# Reading a Binder Interface, One Edit at a Time

The surface in question is a patch of strands and the loops beside them. It is mixed ground: positively charged arginines and a lysine, polar side chains, and a few less polar spots, including two cysteines. It belongs to an NUMOD4 motif-containing HNH endonuclease from Enterobacter, and HNH endonucleases are enzymes that cut DNA. The binder is a 63-residue miniprotein that covers this patch with one helix and the edge of a small sheet.

Target sequence: MRVMPINGYEGLYTVSESGVITSLARLTSDGRNIKERVLKPRAVRGYAHVTLCNENGCKQLSVHRIVASHFLGSCAEGEVVNHIDGDKLNNTVSNLEWCTHSDNNIHALTHGLRVPKSGQDHHRFSAPVIATRLSSGEEYTLCGEKEIRGMGFDYATVRNCVAGKRKRHKGFTFRSG

Starting binder sequence: SFIVRMKILLFFDRPLTIEEMEKIFNFMLDLYPEYEDVSAKNYPAPDEPDINVWEYHFSKEVN

A model of the two together, with the target as the first chain:
């Protein structure tokens, strides 16, 4: 199980691949010994959040974004993290993926969540996209619509390829990362 | 939709420990649970260098 110092909070807080945030044992600025403790997250709109503080102030931060930014590849353009099993409190790294707001909304509607009046499940998707060039086997990891469009791809067509509705697009195949 | 914002300033005659900052920040979260994006900055007052300012920023989106 990997544990990392949280960026900007080194020496103060760590994050594990299981989504556990820990305040490190330390000597406080007024000379007291503080024991290590696991932070208890609070739910904000159903998502786990923690308070992190350093000498410059405090922030309320979402646990899933902390886990994703430390253990998943960089995907800053996607901006949102999706919970693969639909449990917003399950912040184990294997349950997290970067996605767009549009993909995240569709994922939430279809991934095991049923609204009594919707009548239909929407297709599950939302991950970084792995584009494989057919001529070379070279792979590109594309996070979010901006990166996909930045390669010259049509975003809707890429989504259809990932969903299995289309085999290829512009000399590439596409799968979920 | 639009963003609603609130700002609160607290003034202290000494620096706070990180542990005190955590406790006060979490108290503020409990007091105003309707806000989704909350942060606080700590800095010495420009005109009163012995005074520490804690500037809390609360925001939420309303549709």
């Amino acid at each position: 199980m990997r544990v990392m110092p949280i960026n900007g909070y080194e020496g103060l807080y760590t994050v594990s691949e299981s989504g556990v945030i820990t305040s490190l044992a330390r000597l406080t600025s007024d000379g007291r010994n503080i024991k290590e403790r696991v932070l208890k997250p609070r739910a904000v709109r159903g998502y786990a959040h923690v308070t992190l503080c350093n000498e410059n102030g405090c922030k309320q931060l979402s646990v899933h974004r902390i886990v994703a930014s430390h253990f998943l590849g960089s995907c800053a353009e996607g901006e949102v993290v999706n919970h693969i099993d639909g449990d917003k409190l399950n912040n184990t790294v294997s349950n997290l993926e970067w996605c767009t707001h549009s993909d995240n909304n569709i994922h939430a509607l279809t991934h095991g969540l049923r609204v009594p009046k919707s009548g239909q499940d929407h297709h599950r998707f939302s991950a970084p996209v792995i584009a494989t060039r057919l001529s070379s086997g070279e792979e590109y990891t594309l996070c979010g619509e901006k990166e996909i469009r930045g390669m010259g791809f049509d975003y809707a067509t890429v989504r259809n390829c990932v969903a299995g509705k289309r085999k290829r697009h512009k000399g590439f195949t596409f799968r979920s990362g | 939709s639009f963003i609603v914002r609130m700002k609160i300033l607290l003034f202290f005659d000494r620096p706070l420990t990180i542990e005190e900052m955590e406790k006060i920040f979490n108290f503020m979260l409990d007091l105003y649970p309707e806000y989704e994006d909350v942060s606080a900055k700590n800095y010495p007052a420009p005109d009163e260098p012995d005074i520490n300012v804690w500037e809390y920023h609360f925001s939420k989106e309303v549709n």

On the target, the covered strand residues include Y13, R26, I34, R42, T51, C53, C58, K59 and Q60, with L12, D30, R37, R45 and E55 in loops. Everything here is computed, not measured: a model predicts each structure, and its confidence in the interface decides how each edit is judged. In every round, the edit is made on the parent, the best design so far.

## F25E

Binder residue F25 sits on the helix. The edit swaps its aromatic ring for a negatively charged side chain. Does F25E render the binder less effective at binding the target?

Result: Yes, it is predicted to be far less effective, so the parent stays.

In the parent, F25 lies against target residues T51, C58, K59 and Q60. The model cannot place E25 with any confidence. A likely reason is that a small charged group cannot replace the broad nonpolar surface of the ring, even with a lysine nearby.

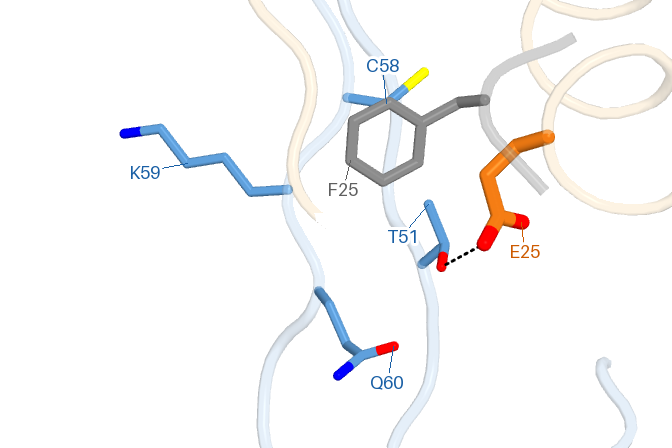
F25E, with the old side chain in gray, the new one in orange and target residues T51, C58, K59 and Q60 in blue. These views use one predicted model apiece and draw its polar contacts as dashes; the text follows the consensus of the predictions, so the two can differ.

## E22Q

One helical turn before F25 is binder residue E22. Glutamine has nearly the same shape as glutamate but no charge. Does E22Q sacrifice predicted binding strength?

Result: Yes, some strength is predicted to be lost, and the parent stays.

E22 hydrogen-bonds to target Y13, pairs its charge with target R37 and touches C53. Q22 keeps the Y13 bond and the C53 contact, and adds a hydrogen bond to the backbone of T51. What disappears is the salt bridge, so the missing charge probably matters here.

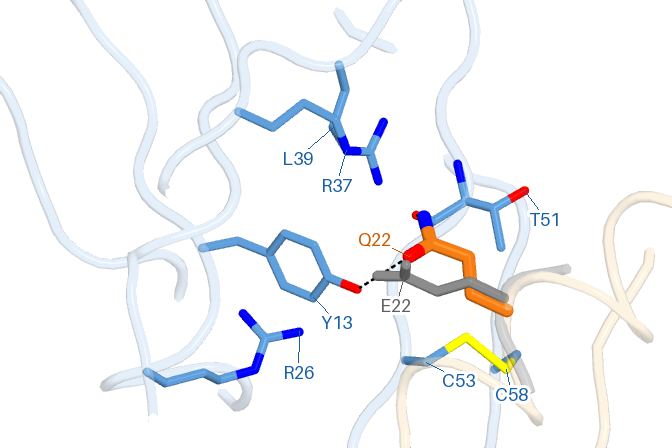
E22Q beside target residues Y13, R37, T51 and C53.

## N52S

Binder residue N52 is on the third strand, and the edit exchanges one small polar side chain for another. Is N52S expected to increase the affinity of the binder for the target?

Result: Yes, an increase is predicted, and S52 is carried forward in the new parent.

Neither N52 nor S52 holds a steady contact with the target, so the interface does not explain the gain. An effect within the binder itself is possible, but nothing here shows one.

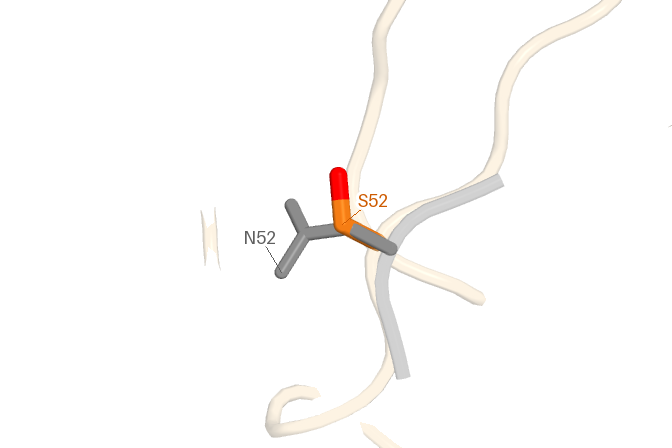
N52S on the binder's third strand, with no target residue close enough to be drawn.

## M21V

Back on the helix, M21 becomes valine, which is still nonpolar but shorter. Rank M21V against the parent: which is predicted to bind the target more strongly?

Result: The parent, by a wide margin in the prediction, and it stays.

M21 rests on target residues C53 and E55. V21 has no reliable modelled position. Since both side chains are nonpolar, the loss of reach is a plausible cause.

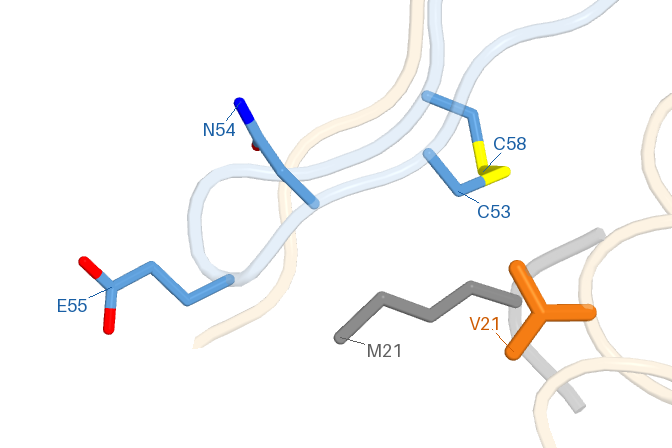
M21V near target residues C53, N54, E55 and C58.

## I18N/E22Y/N42E

This round changes two helix residues, I18 and E22, together with N42 on the binder's second strand. Statement: I18N/E22Y/N42E would impair predicted recognition of the target. True?

Result: True, recognition is predicted to be badly impaired, and the parent stays.

I18 covers target residues L12, C53 and N54, whereas N18 touches only I34. Y22 keeps the hydrogen bond to Y13 and packs against T51 and C53, but cannot form the salt bridge with R37. At position 42, the backbone pairing with N56 is gone. The neighboring binder residue E19 also loses its salt bridge with R26. With three edits at once, the blame cannot be divided.

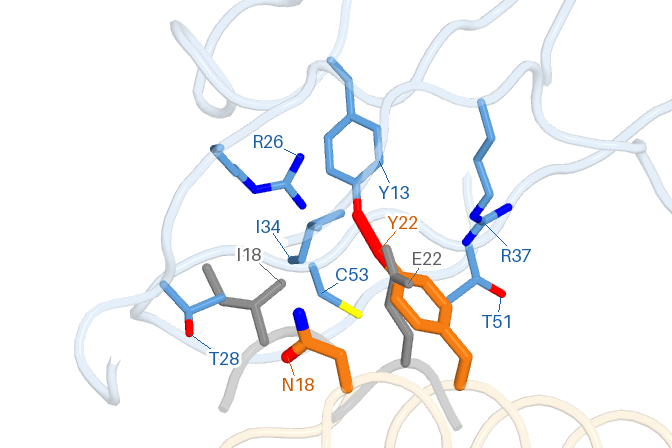
I18N and E22Y with target residues Y13, R26, I34, R37, T51 and C53.

## I18F/E22M/F25M

All three edits fall on the helix, and all three introduce nonpolar side chains. If we make I18F/E22M/F25M, do we lose predicted affinity?

Result: Yes, affinity is predicted to fall steeply, and the parent stays.

None of the three new side chains settles into a trustworthy position. The parent has I18 against L12, C53 and N54, E22 paired with R37, and F25 over T51, C58, K59 and Q60. The set gives up both a charge and an aromatic ring, though which loss weighs more is unknown.

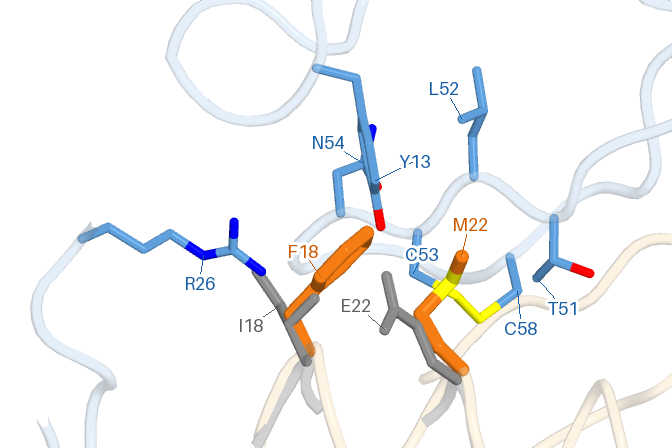
I18F and E22M, laid onto the earlier design's pose, with target residues Y13, R26, T51, C53 and N54.

## E19R/N26T/A40Q

Here E19 and N26 change on the helix, and A40 changes on the second strand. Does E19R/N26T/A40Q render the binder less effective at binding the target?

Result: Yes, it is predicted to be less effective, and the parent stays.

E19 forms a salt bridge with target R26 and packs against T28 and I34; R19 holds nothing steadily. N26 hydrogen-bonds to T51, while T26 merely grazes R42. Q40 keeps the backbone pairing with C58 and adds a side-chain hydrogen bond to that residue's backbone, yet the set as a whole still falls short. Placing a positive charge at position 19, near R26, may be part of the problem.

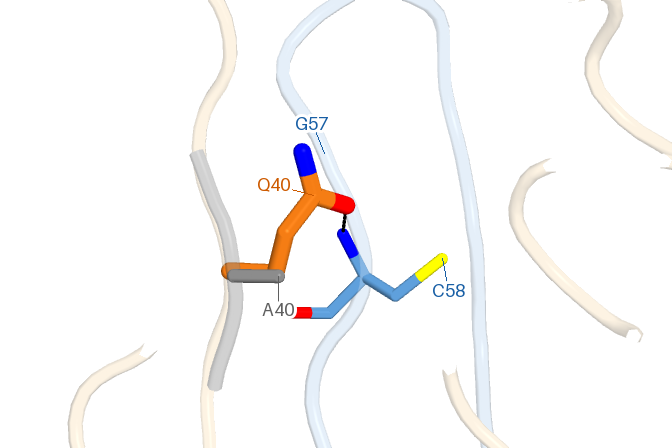
A40Q beside target residues G57 and C58.

## E19N

This round changes E19 alone, to a shorter, uncharged side chain. Does E19N sacrifice predicted binding strength?

Result: Yes, strength is predicted to drop, and the parent stays.

N19 still touches target I34 but loses T28 and the salt bridge with R26. The loss of negative charge offers a simple explanation.

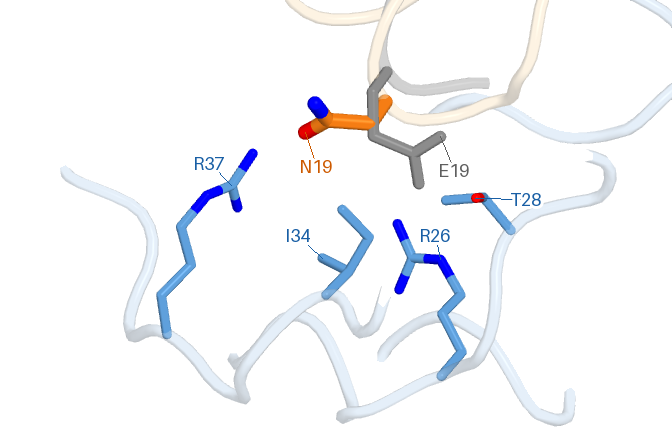
E19N with target residues R26, T28, I34 and R37.

## L29E

L29 lies further along the helix, and the edit puts a negative charge in place of its nonpolar side chain. Is L29E expected to increase the affinity of the binder for the target?

Result: No; a large decrease is predicted, and the parent stays.

L29 packs against target residues R42 and Q60. Although R42 is positively charged, E29 gets no dependable placement. It seems that nonpolar cover is worth more here than another charge.

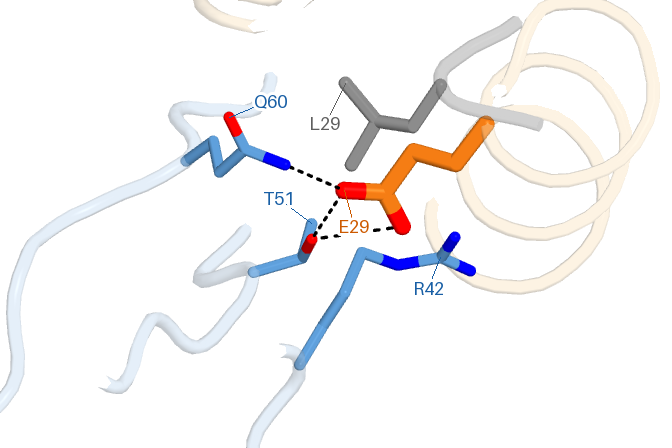
L29E near target residues R42, T51 and Q60.

## S39T

On the second strand, S39 gains one methyl group. Rank S39T against the parent: which is predicted to bind the target more strongly?

Result: Neither; the two look equivalent in the prediction, and the parent stays.

Serine and threonine both pack against target K59. The small, conservative change leaves that contact in place, which fits the flat outcome.

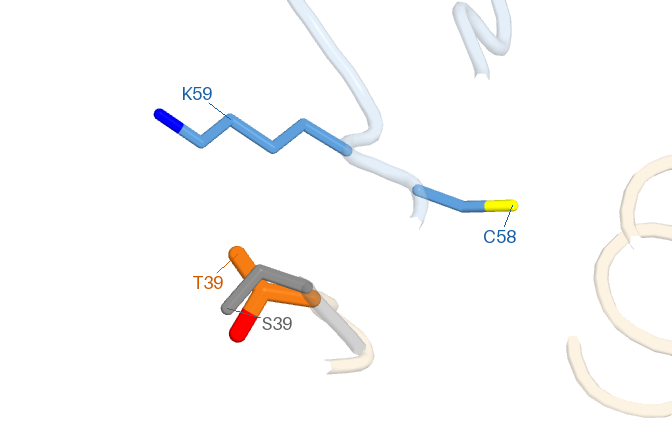
S39T against target residues C58 and K59.

## E36Y/V38L/A40L

Three second-strand residues become larger or more nonpolar. Statement: E36Y/V38L/A40L would impair predicted recognition of the target. True?

Result: True, the predicted impairment is large, and the parent stays.

Y36 still packs against target R45, but E36's salt bridge with R45 and its contact with V44 are lost. The backbone pairings of positions 38 and 40 with Q60 and C58 survive, and L40 also packs on C58. Elsewhere in the binder, S39 lets go of K59, and W54 loses G57 and C58. The added bulk may disturb these neighbors, but the three edits cannot be separated here.

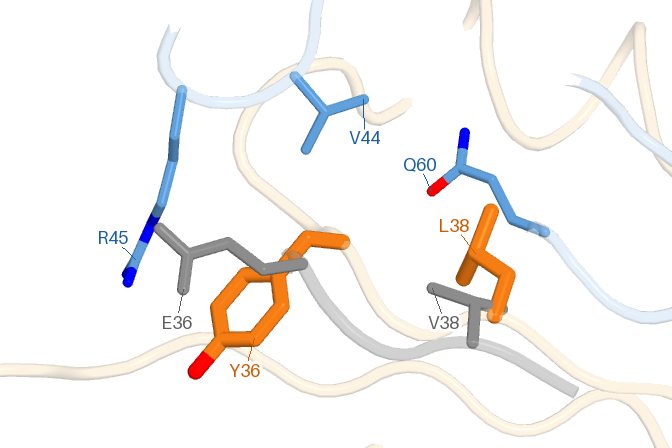
E36Y and V38L with target residues V44, R45 and Q60.

## E19F/F25M/N42G

This set changes E19 and F25 on the helix and N42 on the second strand. If we make E19F/F25M/N42G, do we lose predicted affinity?

Result: Yes, affinity is predicted to fall far, and the parent stays.

All three positions lose their confident placement. At stake are E19's salt bridge with R26, F25's broad contact around C58 and K59, and N42's backbone pairing with N56. No single edit can be held responsible.

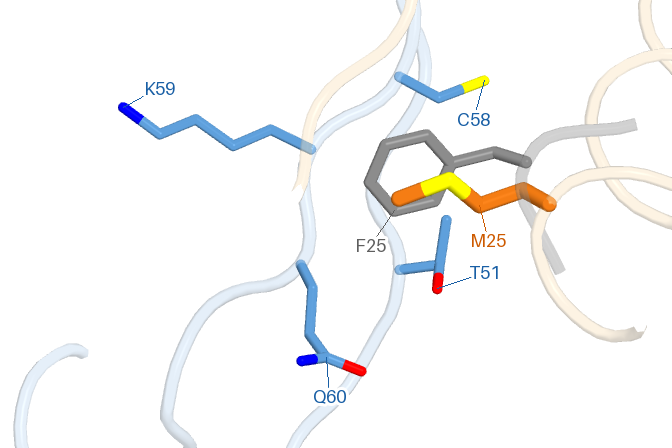
F25M with target residues T51, C58, K59 and Q60.

## E19H

Position 19 returns alone, this time as histidine. Does E19H render the binder less effective at binding the target?

Result: Yes, it is predicted to be less effective, and the parent stays.

H19 keeps I34 but loses T28 and the salt bridge with R26. Binder residue E22 now pairs with R26, and T17 picks up T28, yet these gains do not make up the difference. As with asparagine, the missing negative charge is the likeliest reason.

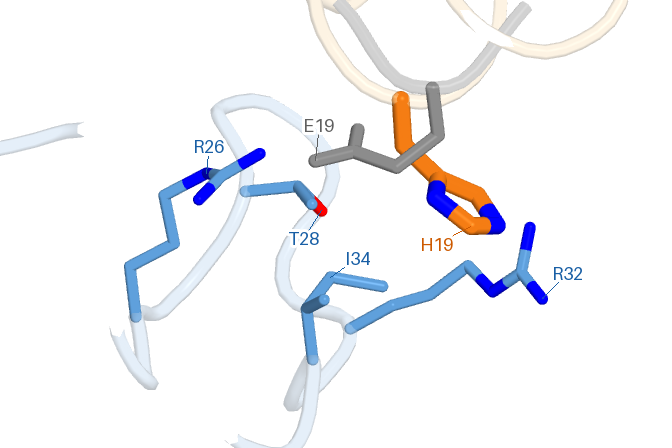
E19H with target residues R26, T28, R32 and I34.

## M21W

Valine was a smaller replacement for M21; tryptophan is a much larger one. Does M21W sacrifice predicted binding strength?

Result: Yes, a great deal of strength is predicted to be lost, and the parent stays.

W21 makes only glancing contact with target residues C53, N54 and C58, and M21's hold on E55 disappears. The large ring system probably does not fit the space that methionine fills.

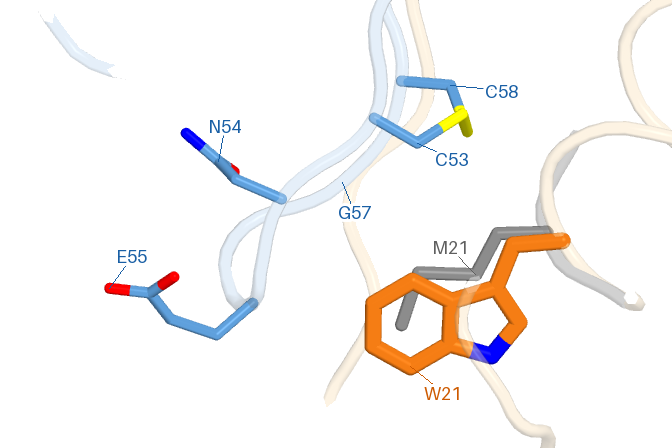
M21W near target residues C53, N54, E55, G57 and C58.

## E36Y

E36Y now appears without its former companions. Is E36Y expected to increase the affinity of the binder for the target?

Result: No; no real change is predicted, and the parent stays.

Y36 packs on R45 but gives up the salt bridge. Binder residue E61 forms one with R45 instead, which may balance the loss. It follows that the steep drop seen with E36Y/V38L/A40L needs V38L, A40L or the combination, not E36Y alone.

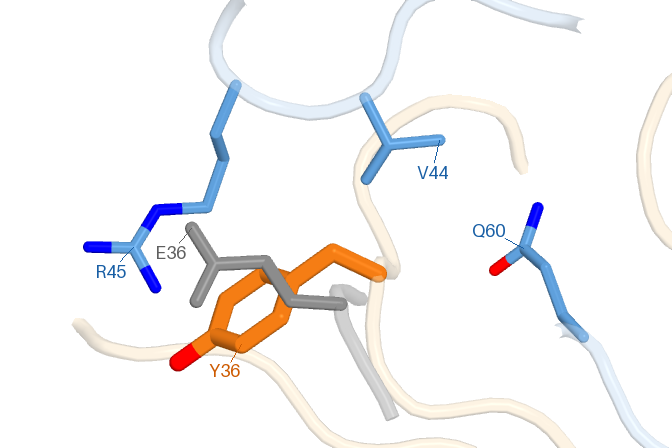
E36Y with target residues V44, R45 and Q60.

## F25K

F25 now becomes a long, positively charged lysine. Rank F25K against the parent: which is predicted to bind the target more strongly?

Result: The parent, by a large predicted margin, and it stays.

K25 has no confident position, while F25 covers T51, C58, K59 and Q60. Negative and positive replacements both fail in the prediction, which suggests the site needs a nonpolar ring rather than a particular charge.

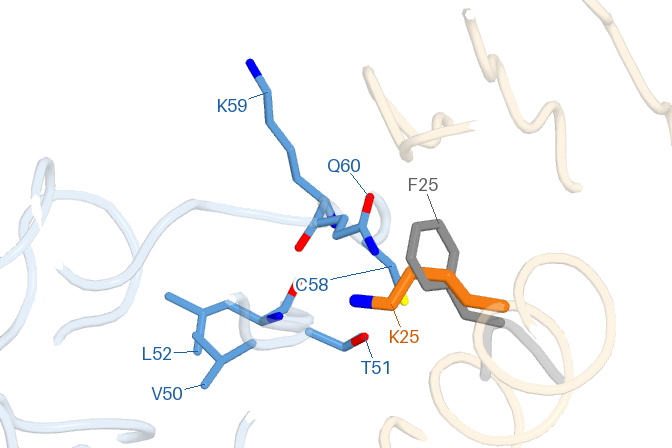
F25K, laid onto the earlier design's pose, with target residues T51, C58, K59 and Q60.

## W54F

W54 is on the third strand, and the edit replaces it with a smaller aromatic residue. Statement: W54F would impair predicted recognition of the target. True?

Result: Not true; recognition is predicted to improve, and F54 joins the new parent.

F54 keeps the contact with target C58 and drops the one with G57. Binder residue I18 now reaches E55, and the N42 side chain hydrogen-bonds to E55's backbone, while E22 loses its bond to Y13. The smaller ring may allow a better overall fit.

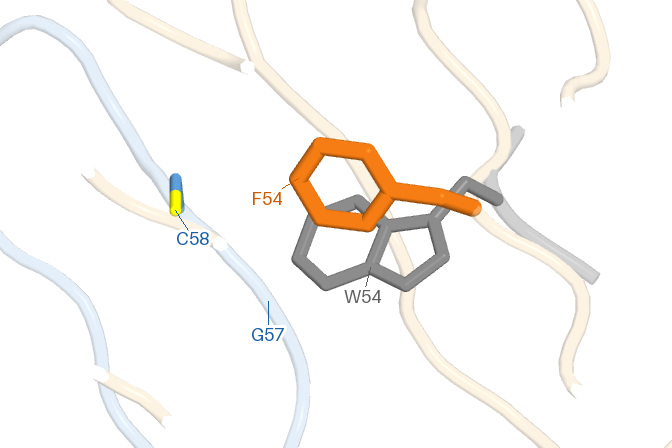
W54F with target residues G57 and C58.

## L9I/D50E/Y56L

The edits fall on the first strand, a loop and the third strand. If we make L9I/D50E/Y56L, do we lose predicted affinity?

Result: No, we gain it in the prediction, and all three edits are carried forward.

None of these positions holds a steady target contact before or after, so the interface offers no explanation. The gain belongs to the set, since no edit was tried alone.

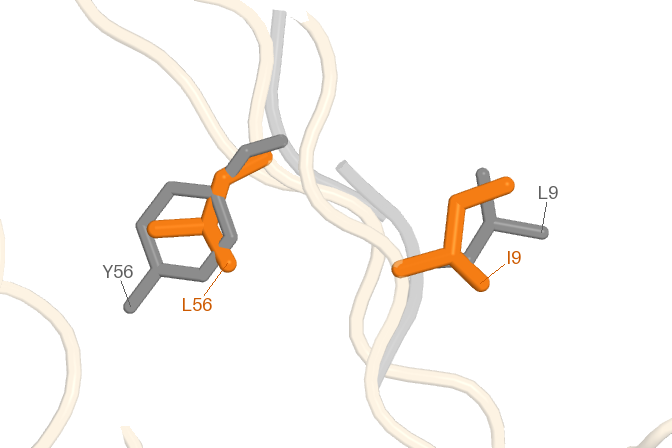
L9I and Y56L in the binder, with no target residue close enough to be drawn.

## The best design

The best design carries N52S, W54F and L9I/D50E/Y56L, and is predicted to be far better than the start.

Final binder sequence: SFIVRMKIILFFDRPLTIEEMEKIFNFMLDLYPEYEDVSAKNYPAPDEPEISVFELHFSKEVN

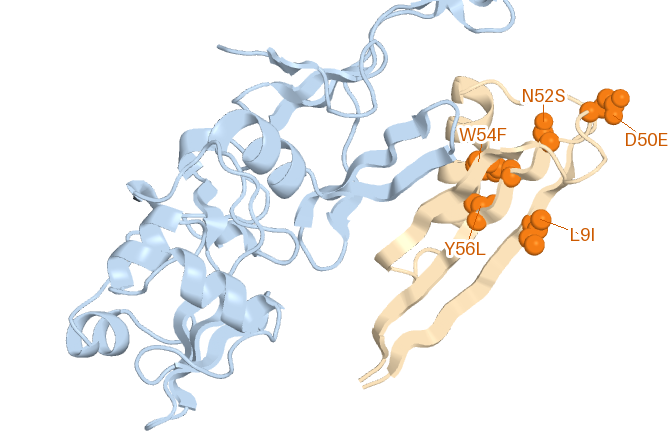
The whole final complex, with the target in pale blue, the binder in pale orange and the side chains that differ from the start as orange spheres.

## What this target wants from a binder

The predictions favor a helix with a nonpolar core and negative charges around it. F25 should stay aromatic: glutamate and lysine each cost heavily, and methionine appeared only in failing sets. L29 should stay nonpolar, judging by its one replacement, glutamate. M21 seems to need its particular size, as both valine and tryptophan do badly. I18 looks useful, but it was changed only in combinations.

The arginines reward acidic partners. E19 facing R26 and E22 facing R37 are worth keeping, since uncharged asparagine or histidine at 19, and glutamine at 22, weaken the prediction. E36 is more forgiving, because tyrosine does about as well.

Along the second strand, the backbone pairings of V38, A40 and N42 with Q60, C58 and N56 are sensible features to preserve, though no edit tests them alone. S39 tolerates threonine. At position 54, phenylalanine is favored over tryptophan.

Avoid charge at F25 or L29, and avoid removing the charge from E19 or E22. Look beyond the contacts too: N52S and L9I/D50E/Y56L improve the prediction without touching the target, for reasons that remain open.